Side-chain changes in an antibody Fv against Prochlorococcus phosphofructokinase

The target is phosphofructokinase from Prochlorococcus, or possibly one domain of it, and the binder is an antibody Fv. Every structure and binding outcome here is computed rather than measured.

Target: MKIVHLVISGLFAIMLWWQYPVLASEEIEFKTYMNSWNENIEKASRYLKEAEAEFKRGDELQGCVKQRQAAKYGIKGTESLIKAFEISESTSDLSNIQSGLDKWKELRDFC

Starting design: VH: QVQLVQSGAEVKKPGASVKVSCKASGYTVLNFDVNWVRQAPGQGLEWMGNIDVEKGKTNYNEKFKNRVTMTRDTSTSTVYMELSSLRSEDTAVYYCAREDLPDTDYWGQGTLVTVSS VL: DIVMTQSPDSLAVSLGERATINCKSSQSDVLFELFFNFLTWYQQKPGQPPKLLIYWGENRASGVPDRFSGSGSGTDFTLTISSLQAEDVAVYYCQNGILPPYTFGGGTKVEIK

Predicted structure:
């Protein structure tokens, strides 16, 4: 009676433990990519504002330097966002996000 | 089953502080941000800020920046929102909310805070 | 900060007819020019917390009927209910989902005519 009880309790605890690391890993991975998106898109926003300021001053060389920096971070952030959606196994249409990635690449390449 | 259970209703005097708790129950990972949203009677939703539960990093709406503090206790799966220097216009239902994944939200039941003389 | 302006404030629609709710963002962030479909929509019924309806402009949340659709470009966004049902009587809110502050629109109350 006690031996059967202890064995069942031990096996049950082991099964729950293995499920916890797997679930935690996926949720941690999702949050990692979402944090990367948030950090990189914030940087991209700052560099876009700087690029606009340089273009308004007529400094096209510095405008393009800042614009390429913005696109670098925009690409990295948007790629992270795509990975977050893939981890979530969402049925979401990624075409909007992919269009955004393509727009960052166009912005990078314009200069 | 994931639930967000908030602390009970509060009645406060102007100038006091209120601290609302939000406890995650069920099987959860504390890696998600928790947002605080309030709604004054008959009014719309107002985003107050959020907290990264793992790291404790906060983003506050500038309207509340000097009066709001969001904290967490990871050992109890609980987040807190404290609003100081209360005024009558702070009378509202206060909600905590988090995303599980992009297609699913969880919201607390709301906490009514009434500020009156 | 980005301001989200909803219109109309209230809307009365006959059962089975189309309801259209508009949300406009202020043009304070160039990211909306690049990622104009990252709006979030919520439904709120009396005495209940809000419920996620549409995320990222066009994606229906889990369990949301396909009569709900989101669309938009630039700074102008739309929530459409193609055939209004009695259970769709609620207040609807848009929200900026790109960068904090994650501000809400003022809300649109939908009623049956």
């Amino acid at each position: 009676m006690k031996i059967v009880h202890l064995v069942i309790s031990g096996l049950f605890a082991i099964m729950l433990w293995w499920q916890y690391p797997v679930l935690a890993s996926e949720e941690i991975e999702f949050k990692t990519y979402m944090n990367s998106w948030n950090e990189n898109i914030e940087k991209a926003s700052r560099y876009l504002k700087e690029a606009e300021a340089e273009f308004k001053r007529g400094d096209e060389l510095q405008g393009c330097v800042k614009q390429r920096q913005a696109a670098k971070y925009g690409i990295k952030g948007t790629e992270s966002l795509i990975k977050a959606f893939e981890i979530s196994e969402s049925t979401s249409d990624l075409s909007n996000i992919q269009s955004g990635l393509d727009k960052w690449k166009e912005l990078r390449d314009f200069c | 089953q994931v639930q967000l259970v908030q602390s009970g209703a509060e009645v406060k005097k102007p100038g006091a502080s209120v601290k609302v708790s939000c406890k995650a129950s069920g099987y959860t990972v504390l890696n998600f941000d928790v947002n605080w949203v309030r709604q004054a009677p008959g009014q719309g939703l107002e985003w107050m800020g959020n907290i990264d539960v793992e790291k404790g990093k906060t983003n506050y709406n500038e309207k509340f920046k000097n009066r709001v503090t969001m904290t967490r206790d990871t050992s109890t799966s609980t987040v807190y929102m404290e609003l100081s220097s209360l005024r009558s216009e702070d009378t509202a239902v206060y909600y905590c909310a988090r995303e599980d994944l992009p297609d699913t939200d969880y919201w607390g039941q709301g906490t009514l805070v009434t500020v009156s003389s | 900060d980005i301001v989200m302006t909803q219109s109309p404030d209230s809307l009365a629609v006959s059962l089975g007819e189309r309801a259209t709710i508009n949300c406009k963002s202020s043009q304070s962030d160039v990211l909306f020019e690049l990622f104009f479909n990252f709006l979030t929509w919520y439904q709120q019924k009396p005495g209940q917390p809000p419920k996620l309806l549409i995320y990222w402009g066009e994606n229906r949340a889990s369990g949301v009927p396909d009569r709900f659709s989101g669309s938009g470009s630039g700074t102008d966004f739309t929530l459409t209910i193609s055939s209004l049902q009695a259970e769709d009587v609620a207040v609807y809110y848009c929200q900026n989902g790109i960068l904090p502050p994650y501000t809400f629109g003022g809300g649109t109350k939908v009623e049956i005519k």

Numbering runs sequentially along each chain, not by an antibody scheme. Binder residues are marked VH or VL, and all others belong to the target.

The starting design sits on a mostly helical surface. VH Asp33 and VH Asp52 form salt bridges with Lys31, while CDR-H3 rests on Phe30, Phe85 and Ser88. CDR-L1 covers Trp37, Ile41, Leu48 and Trp104, and CDR-L2 lies against Leu81 and Phe85. Each variant is built on the template, the best design so far, and compared with it.

Variant 1 changes VH tyrosine 27 to tryptophan and VH asparagine 31 to histidine, both in CDR-H1. The tyrosine grazes Tyr20, and the asparagine lies against Lys31, hydrogen bonding to it through its own backbone. With these changes, the predicted association seems to hold. The tryptophan meets Glu27 and the histidine Ile28, which may just offset the lost Lys31 contact. The template stays.

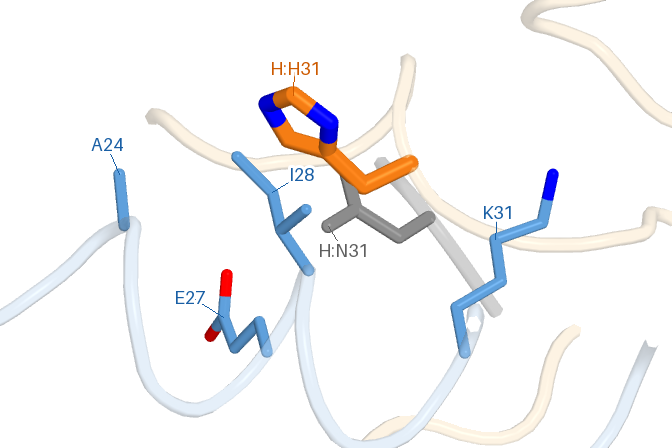
VH asparagine 31 to histidine near Glu27, Ile28 and Lys31, with the old side chain gray, the new one orange and target residues blue. Dashes in these pictures mark polar contacts in a single prediction; only those that persist from model to model count as bonds in the text.

Variant 2 changes VH tyrosine 27 to histidine and VL leucine 34 to valine. The tyrosine skims Tyr20, and the leucine rests on Trp104. Computed binding comes out about equal to the template's. The histidine finds no lasting partner, and the valine meets Leu107. The pose shifts, bringing VH Leu30 onto Phe30 but parting VH Asn31 and VH Asp33 from Lys31. Gains and losses apparently cancel, and neither change is kept.

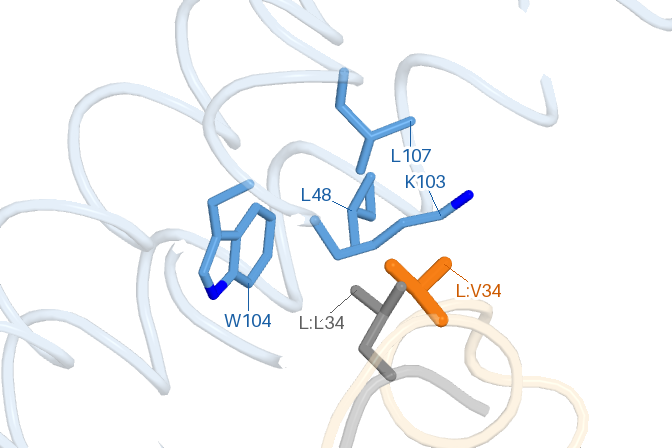
VL leucine 34 to valine, with Lys103, Trp104 and Leu107.

Variant 3 changes VH phenylalanine 32 to tryptophan and VL phenylalanine 35 to arginine. The old rings lie against Glu27 and Trp104 respectively. When it comes to this pair, predicted binding gets worse. No reliable pose emerges, so new contacts cannot be read. A charge may suit the hydrophobic surface around Trp104 poorly, or the tryptophan may be too bulky. The template stays.

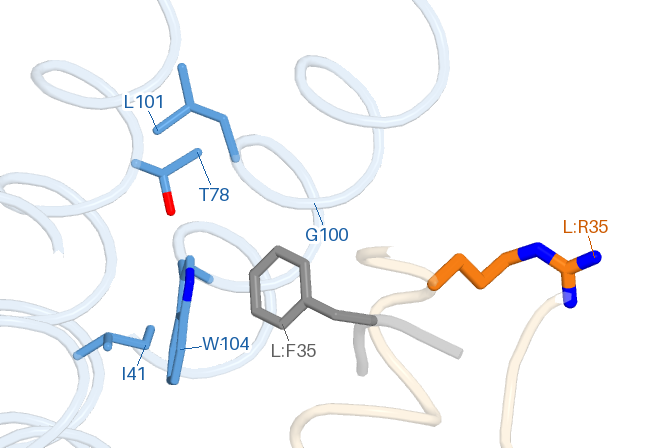
VL phenylalanine 35 to arginine, with Ile41, Thr78 and Trp104.

Variant 4 changes VH leucine 101 to tyrosine in CDR-H3, where the leucine touches Phe30 and Ser88. Modelled in complex with the target, this variant is seemingly a stronger binder. The tyrosine keeps those partners and also reaches Glu27. VH Asn31 turns from Lys31 to hydrogen bond with Glu27, and VH Asp100 no longer sits close to that like charge. A broad ring with a polar tip probably suits this partly aromatic, partly acidic patch. This becomes the template.

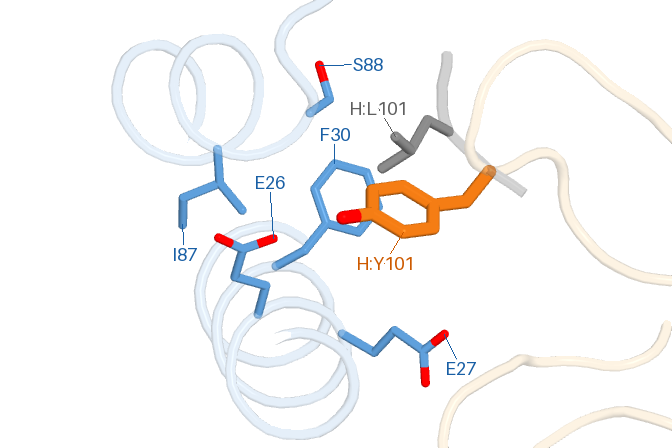
VH leucine 101 to tyrosine, with Glu27, Phe30 and Ser88.

Variant 5 changes VL leucine 31 to proline, VL phenylalanine 38 to tyrosine and VL tyrosine 102 to lysine. The leucine contacts Ile41 and Trp104, the phenylalanine contacts Trp37 and Leu81, and the tyrosine brushes Asn38. With these changes, the predicted association seems to deteriorate sharply. The binder cannot be placed with confidence. Proline may distort CDR-L1, and the other changes add polarity, but their effects cannot be separated. All are discarded.

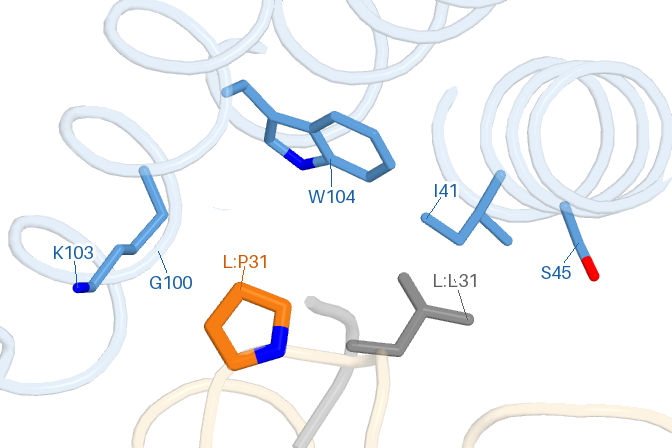
VL leucine 31 to proline, laid onto the template's pose near Ile41, Ser45 and Trp104.

Variant 6 changes VH tyrosine 101 to aspartate, VL valine 30 to leucine and VL glutamate 58 to serine. The tyrosine spans Glu27, Phe30 and Ser88, the valine meets Leu48, and the glutamate grazes Asp93. Computed binding comes out far weaker than the template's. The leucine still meets Leu48, but the serine has no stable partner and the aspartate only skims Phe30. The pose shifts, and VH Asn31 and VH Phe32 leave Glu27. Replacing a ring with a negative charge near Glu26 and Glu27 is the likeliest cause, though it is not tested alone. The template stays.

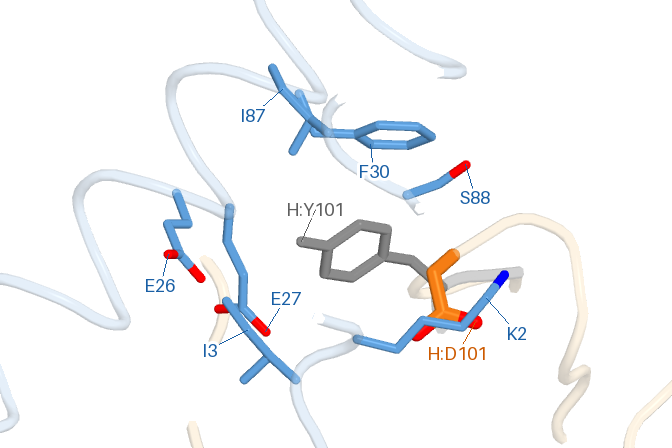
VH tyrosine 101 to aspartate, with Glu26, Glu27, Phe30 and Ser88.

Variant 7 changes VL leucine 34 to proline and VL tyrosine 102 to tryptophan. The leucine now only brushes Gly100 and Trp104, and the tyrosine Asn38. For this pair, predicted binding gets much worse, and no dependable pose is found. Losing such light contacts hardly explains this. Proline may bend CDR-L1 out of shape, or tryptophan may crowd CDR-L3. Neither is kept.

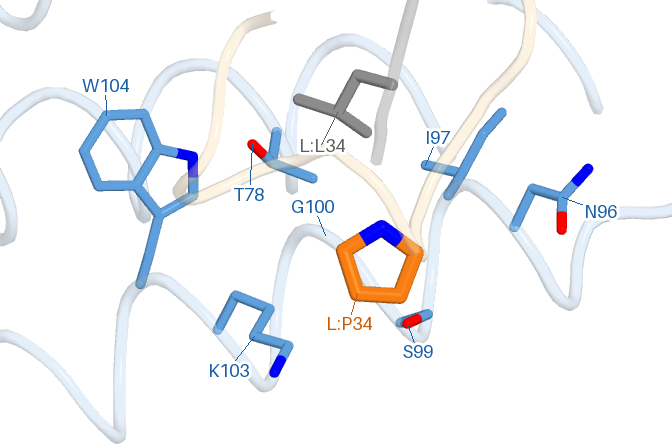
VL leucine 34 to proline, laid onto the template's pose near Gly100, Lys103 and Trp104.

Variant 8 changes VL asparagine 37 to arginine, at a CDR-L1 position in faint contact with Asn96. The modelled variant is seemingly no different as a binder. The arginine lies along Phe85 and Ile97 and hydrogen bonds to Asn96 and the backbone of Asp93. The cost of immobilizing a long side chain and stripping away its water may cancel these gains. The template stays.

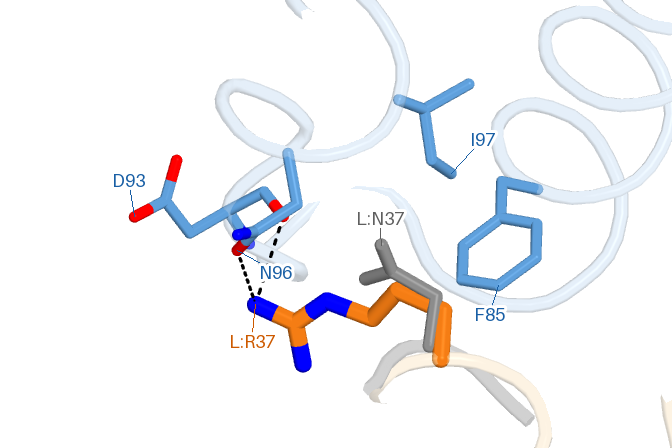
VL asparagine 37 to arginine, with Phe85, Asp93, Asn96 and Ile97.

Variant 9 changes VL aspartate 29 to asparagine, at a CDR-L1 position with no persistent target contact. With this change, the predicted association seems to deteriorate. The asparagine has no partner either, so contacts do not explain the result. An effect on loop shape or overall charge is possible. The aspartate is retained.

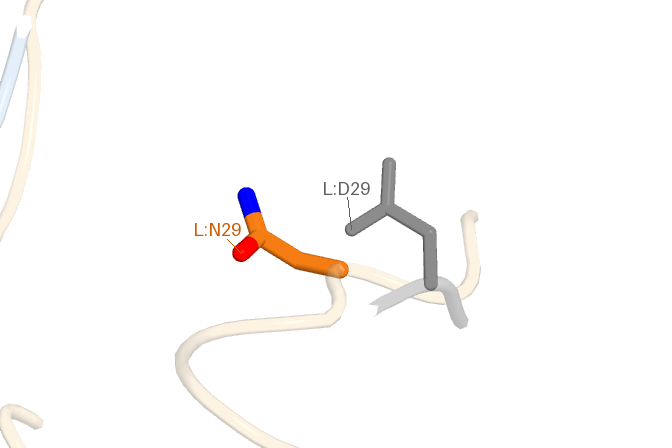
VL aspartate 29 to asparagine, with the old binder laid onto the new pose and no target residue near enough to draw.

Variant 10 changes VL asparagine 59 to leucine in CDR-L2, where the asparagine touches Ser92 and hydrogen bonds to it. Computed binding comes out weaker than the template's. The leucine contacts Phe85 and Ser92 but cannot supply that bond, which this polar target loop probably prefers to extra packing. Elsewhere, VH Glu99 replaces VH Asp52 in pairing with Lys31. The template stays.

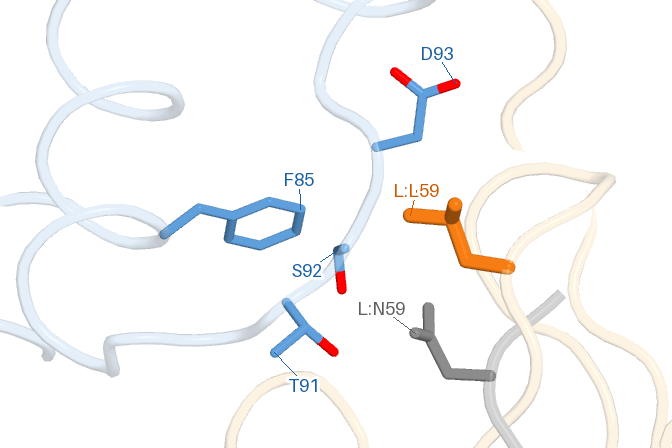
VL asparagine 59 to leucine, with Phe85, Ser92 and Asp93.

Variant 11 changes VH proline 102 to lysine and VL proline 100 to arginine, in CDR-H3 and CDR-L3. The VH proline has no regular contact in this template, while the VL proline rests on Glu42. With this pair, predicted binding gets better. The lysine forms a salt bridge with Glu26, hydrogen bonds to the backbone of Ile87, and lies against Ser88, bonding to it through its own backbone. The arginine forms a salt bridge with Glu42. Positive charges plausibly complement these acidic spots, though the share of each is unknown. This becomes the template.

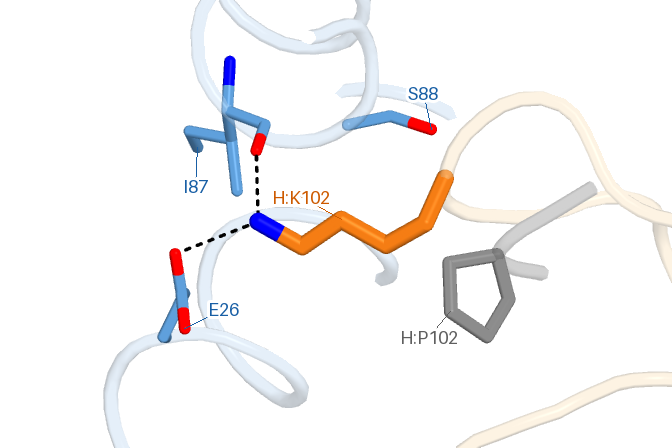
VH proline 102 to lysine, with Glu26, Ile87 and Ser88.

Variant 12 changes VH glutamate 54 to tyrosine, VH glutamate 99 to proline and VL phenylalanine 35 to leucine. The glutamates graze Lys31 and rest on Phe30 respectively, and the phenylalanine now sits against Trp37 and Gly100. In the modelled complex, the variant is seemingly a far weaker binder. Neither new VH residue holds a contact, and the leucine only skims Trp37 and Ile41. VH Lys102, VL Leu34 and VL Tyr55 also lose packing. New contacts from VH Tyr101 and VL Phe36 apparently cannot compensate for such widespread loosening. The template stays.

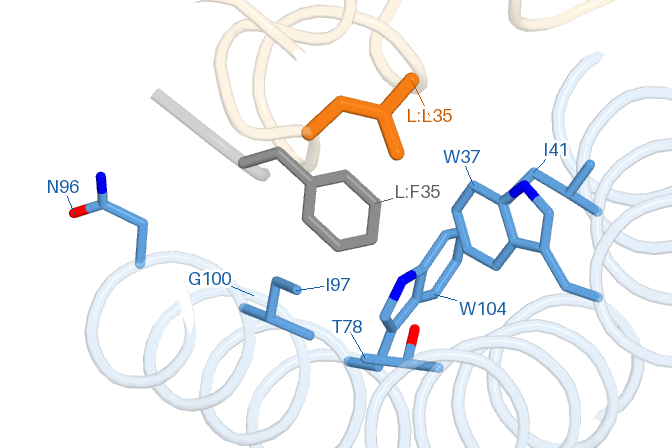
VL phenylalanine 35 to leucine, with Trp37, Ile41 and Gly100.

Variant 13 changes VH leucine 30 to threonine, VH threonine 104 to lysine and VL valine 30 to leucine. The VH leucine brushes Lys31, the threonine has no steady partner, and the valine contacts Leu48. With these changes, the predicted association seems to improve. The VH contacts are much as before, while the VL leucine keeps Leu48 and gains a hydrogen bond from its backbone to Glu52. That bond may help, as may added positive charge facing an acidic surface, but no change is isolated. The same leucine appears in variant 6, which suggests that its companions caused that decline. This becomes the template.

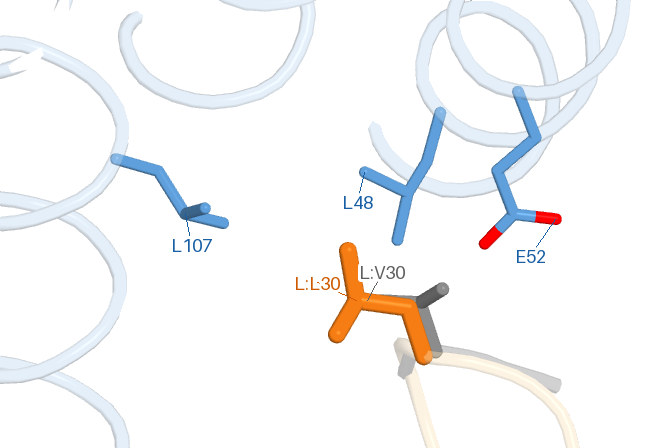
VL valine 30 to leucine, with Leu48, Glu52 and Leu107.

Variant 14 changes VH phenylalanine 32 to tyrosine, VH glutamate 54 to glycine and VL phenylalanine 35 to valine. The VH ring touches Glu27 and Phe30, the glutamate now forms a salt bridge with Lys31, and the VL ring nestles among Trp37, Thr78, Ile97 and Gly100. Computed binding comes out weaker than the template's. The tyrosine hydrogen bonds to Glu27 but leaves Phe30, and the glycine loses the salt bridge, although VH Asp33 gains one. The valine reaches only Trp37 and Ile41, probably underfilling the space. The pose shifts, and CDR-H3 loses contacts with Phe30, Ile87 and Ser88. The changes are discarded.

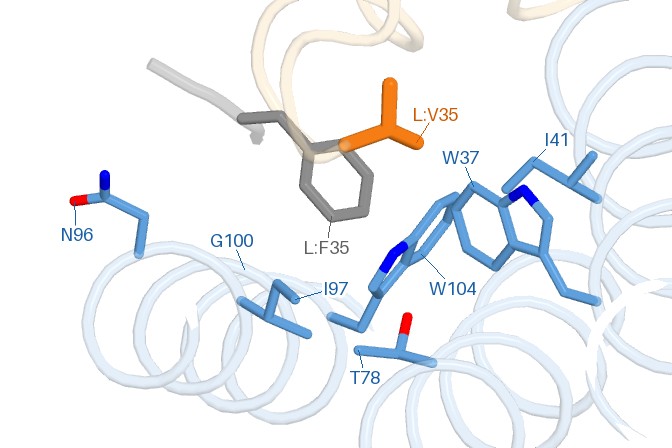
VL phenylalanine 35 to valine, with Trp37, Ile41, Thr78 and Ile97.

The best design overall is variant 13, which has a confidently modelled interface and is predicted to bind far better than the starting design. It carries VH Thr30, VH Tyr101, VH Lys102, VH Lys104, VL Leu30 and VL Arg100.

Final design: VH: QVQLVQSGAEVKKPGASVKVSCKASGYTVTNFDVNWVRQAPGQGLEWMGNIDVEKGKTNYNEKFKNRVTMTRDTSTSTVYMELSSLRSEDTAVYYCAREDYKDKDYWGQGTLVTVSS VL: DIVMTQSPDSLAVSLGERATINCKSSQSDLLFELFFNFLTWYQQKPGQPPKLLIYWGENRASGVPDRFSGSGSGTDFTLTISSLQAEDVAVYYCQNGILRPYTFGGGTKVEIK

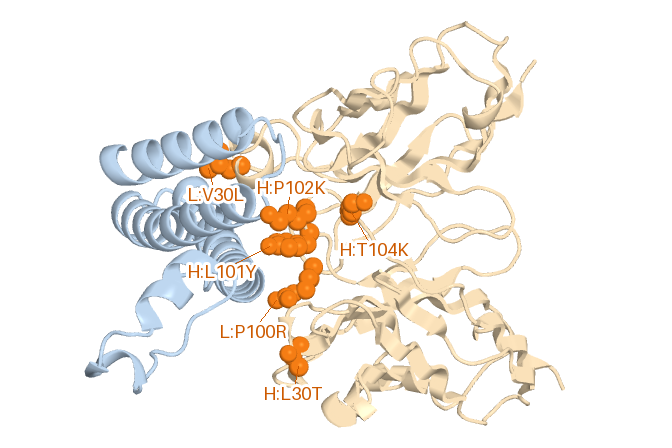
The whole final complex, with the target pale blue, the binder pale orange and side chains that differ from the start as orange spheres.

For this target, the predictions favor a hydrophobic center bordered by matched charges. VL Leu31, VL Leu34, VL Phe35 and VL Trp56 cover the surface around Trp37, Ile41, Ile97 and Trp104, and VL Leu30 extends the cover to Leu48. The clearest single gain is tyrosine at VH 101, against Glu27, Phe30 and Ser88. Positive side chains at VH 102 and VL 100, tested together, suit Glu26 and Glu42, while acidic ones at VH 52 and VH 54 pair with Lys31. Asparagine at VL 59 and aspartate at VL 29 are both preferred to the replacements tried.

The predictions argue against a negative charge at VH 101, proline at VL 31 or VL 34, and a smaller or charged side chain at VL 35, although each appears only alongside other changes. They also show that extra contacts, such as those of arginine at VL 37, need not strengthen computed binding.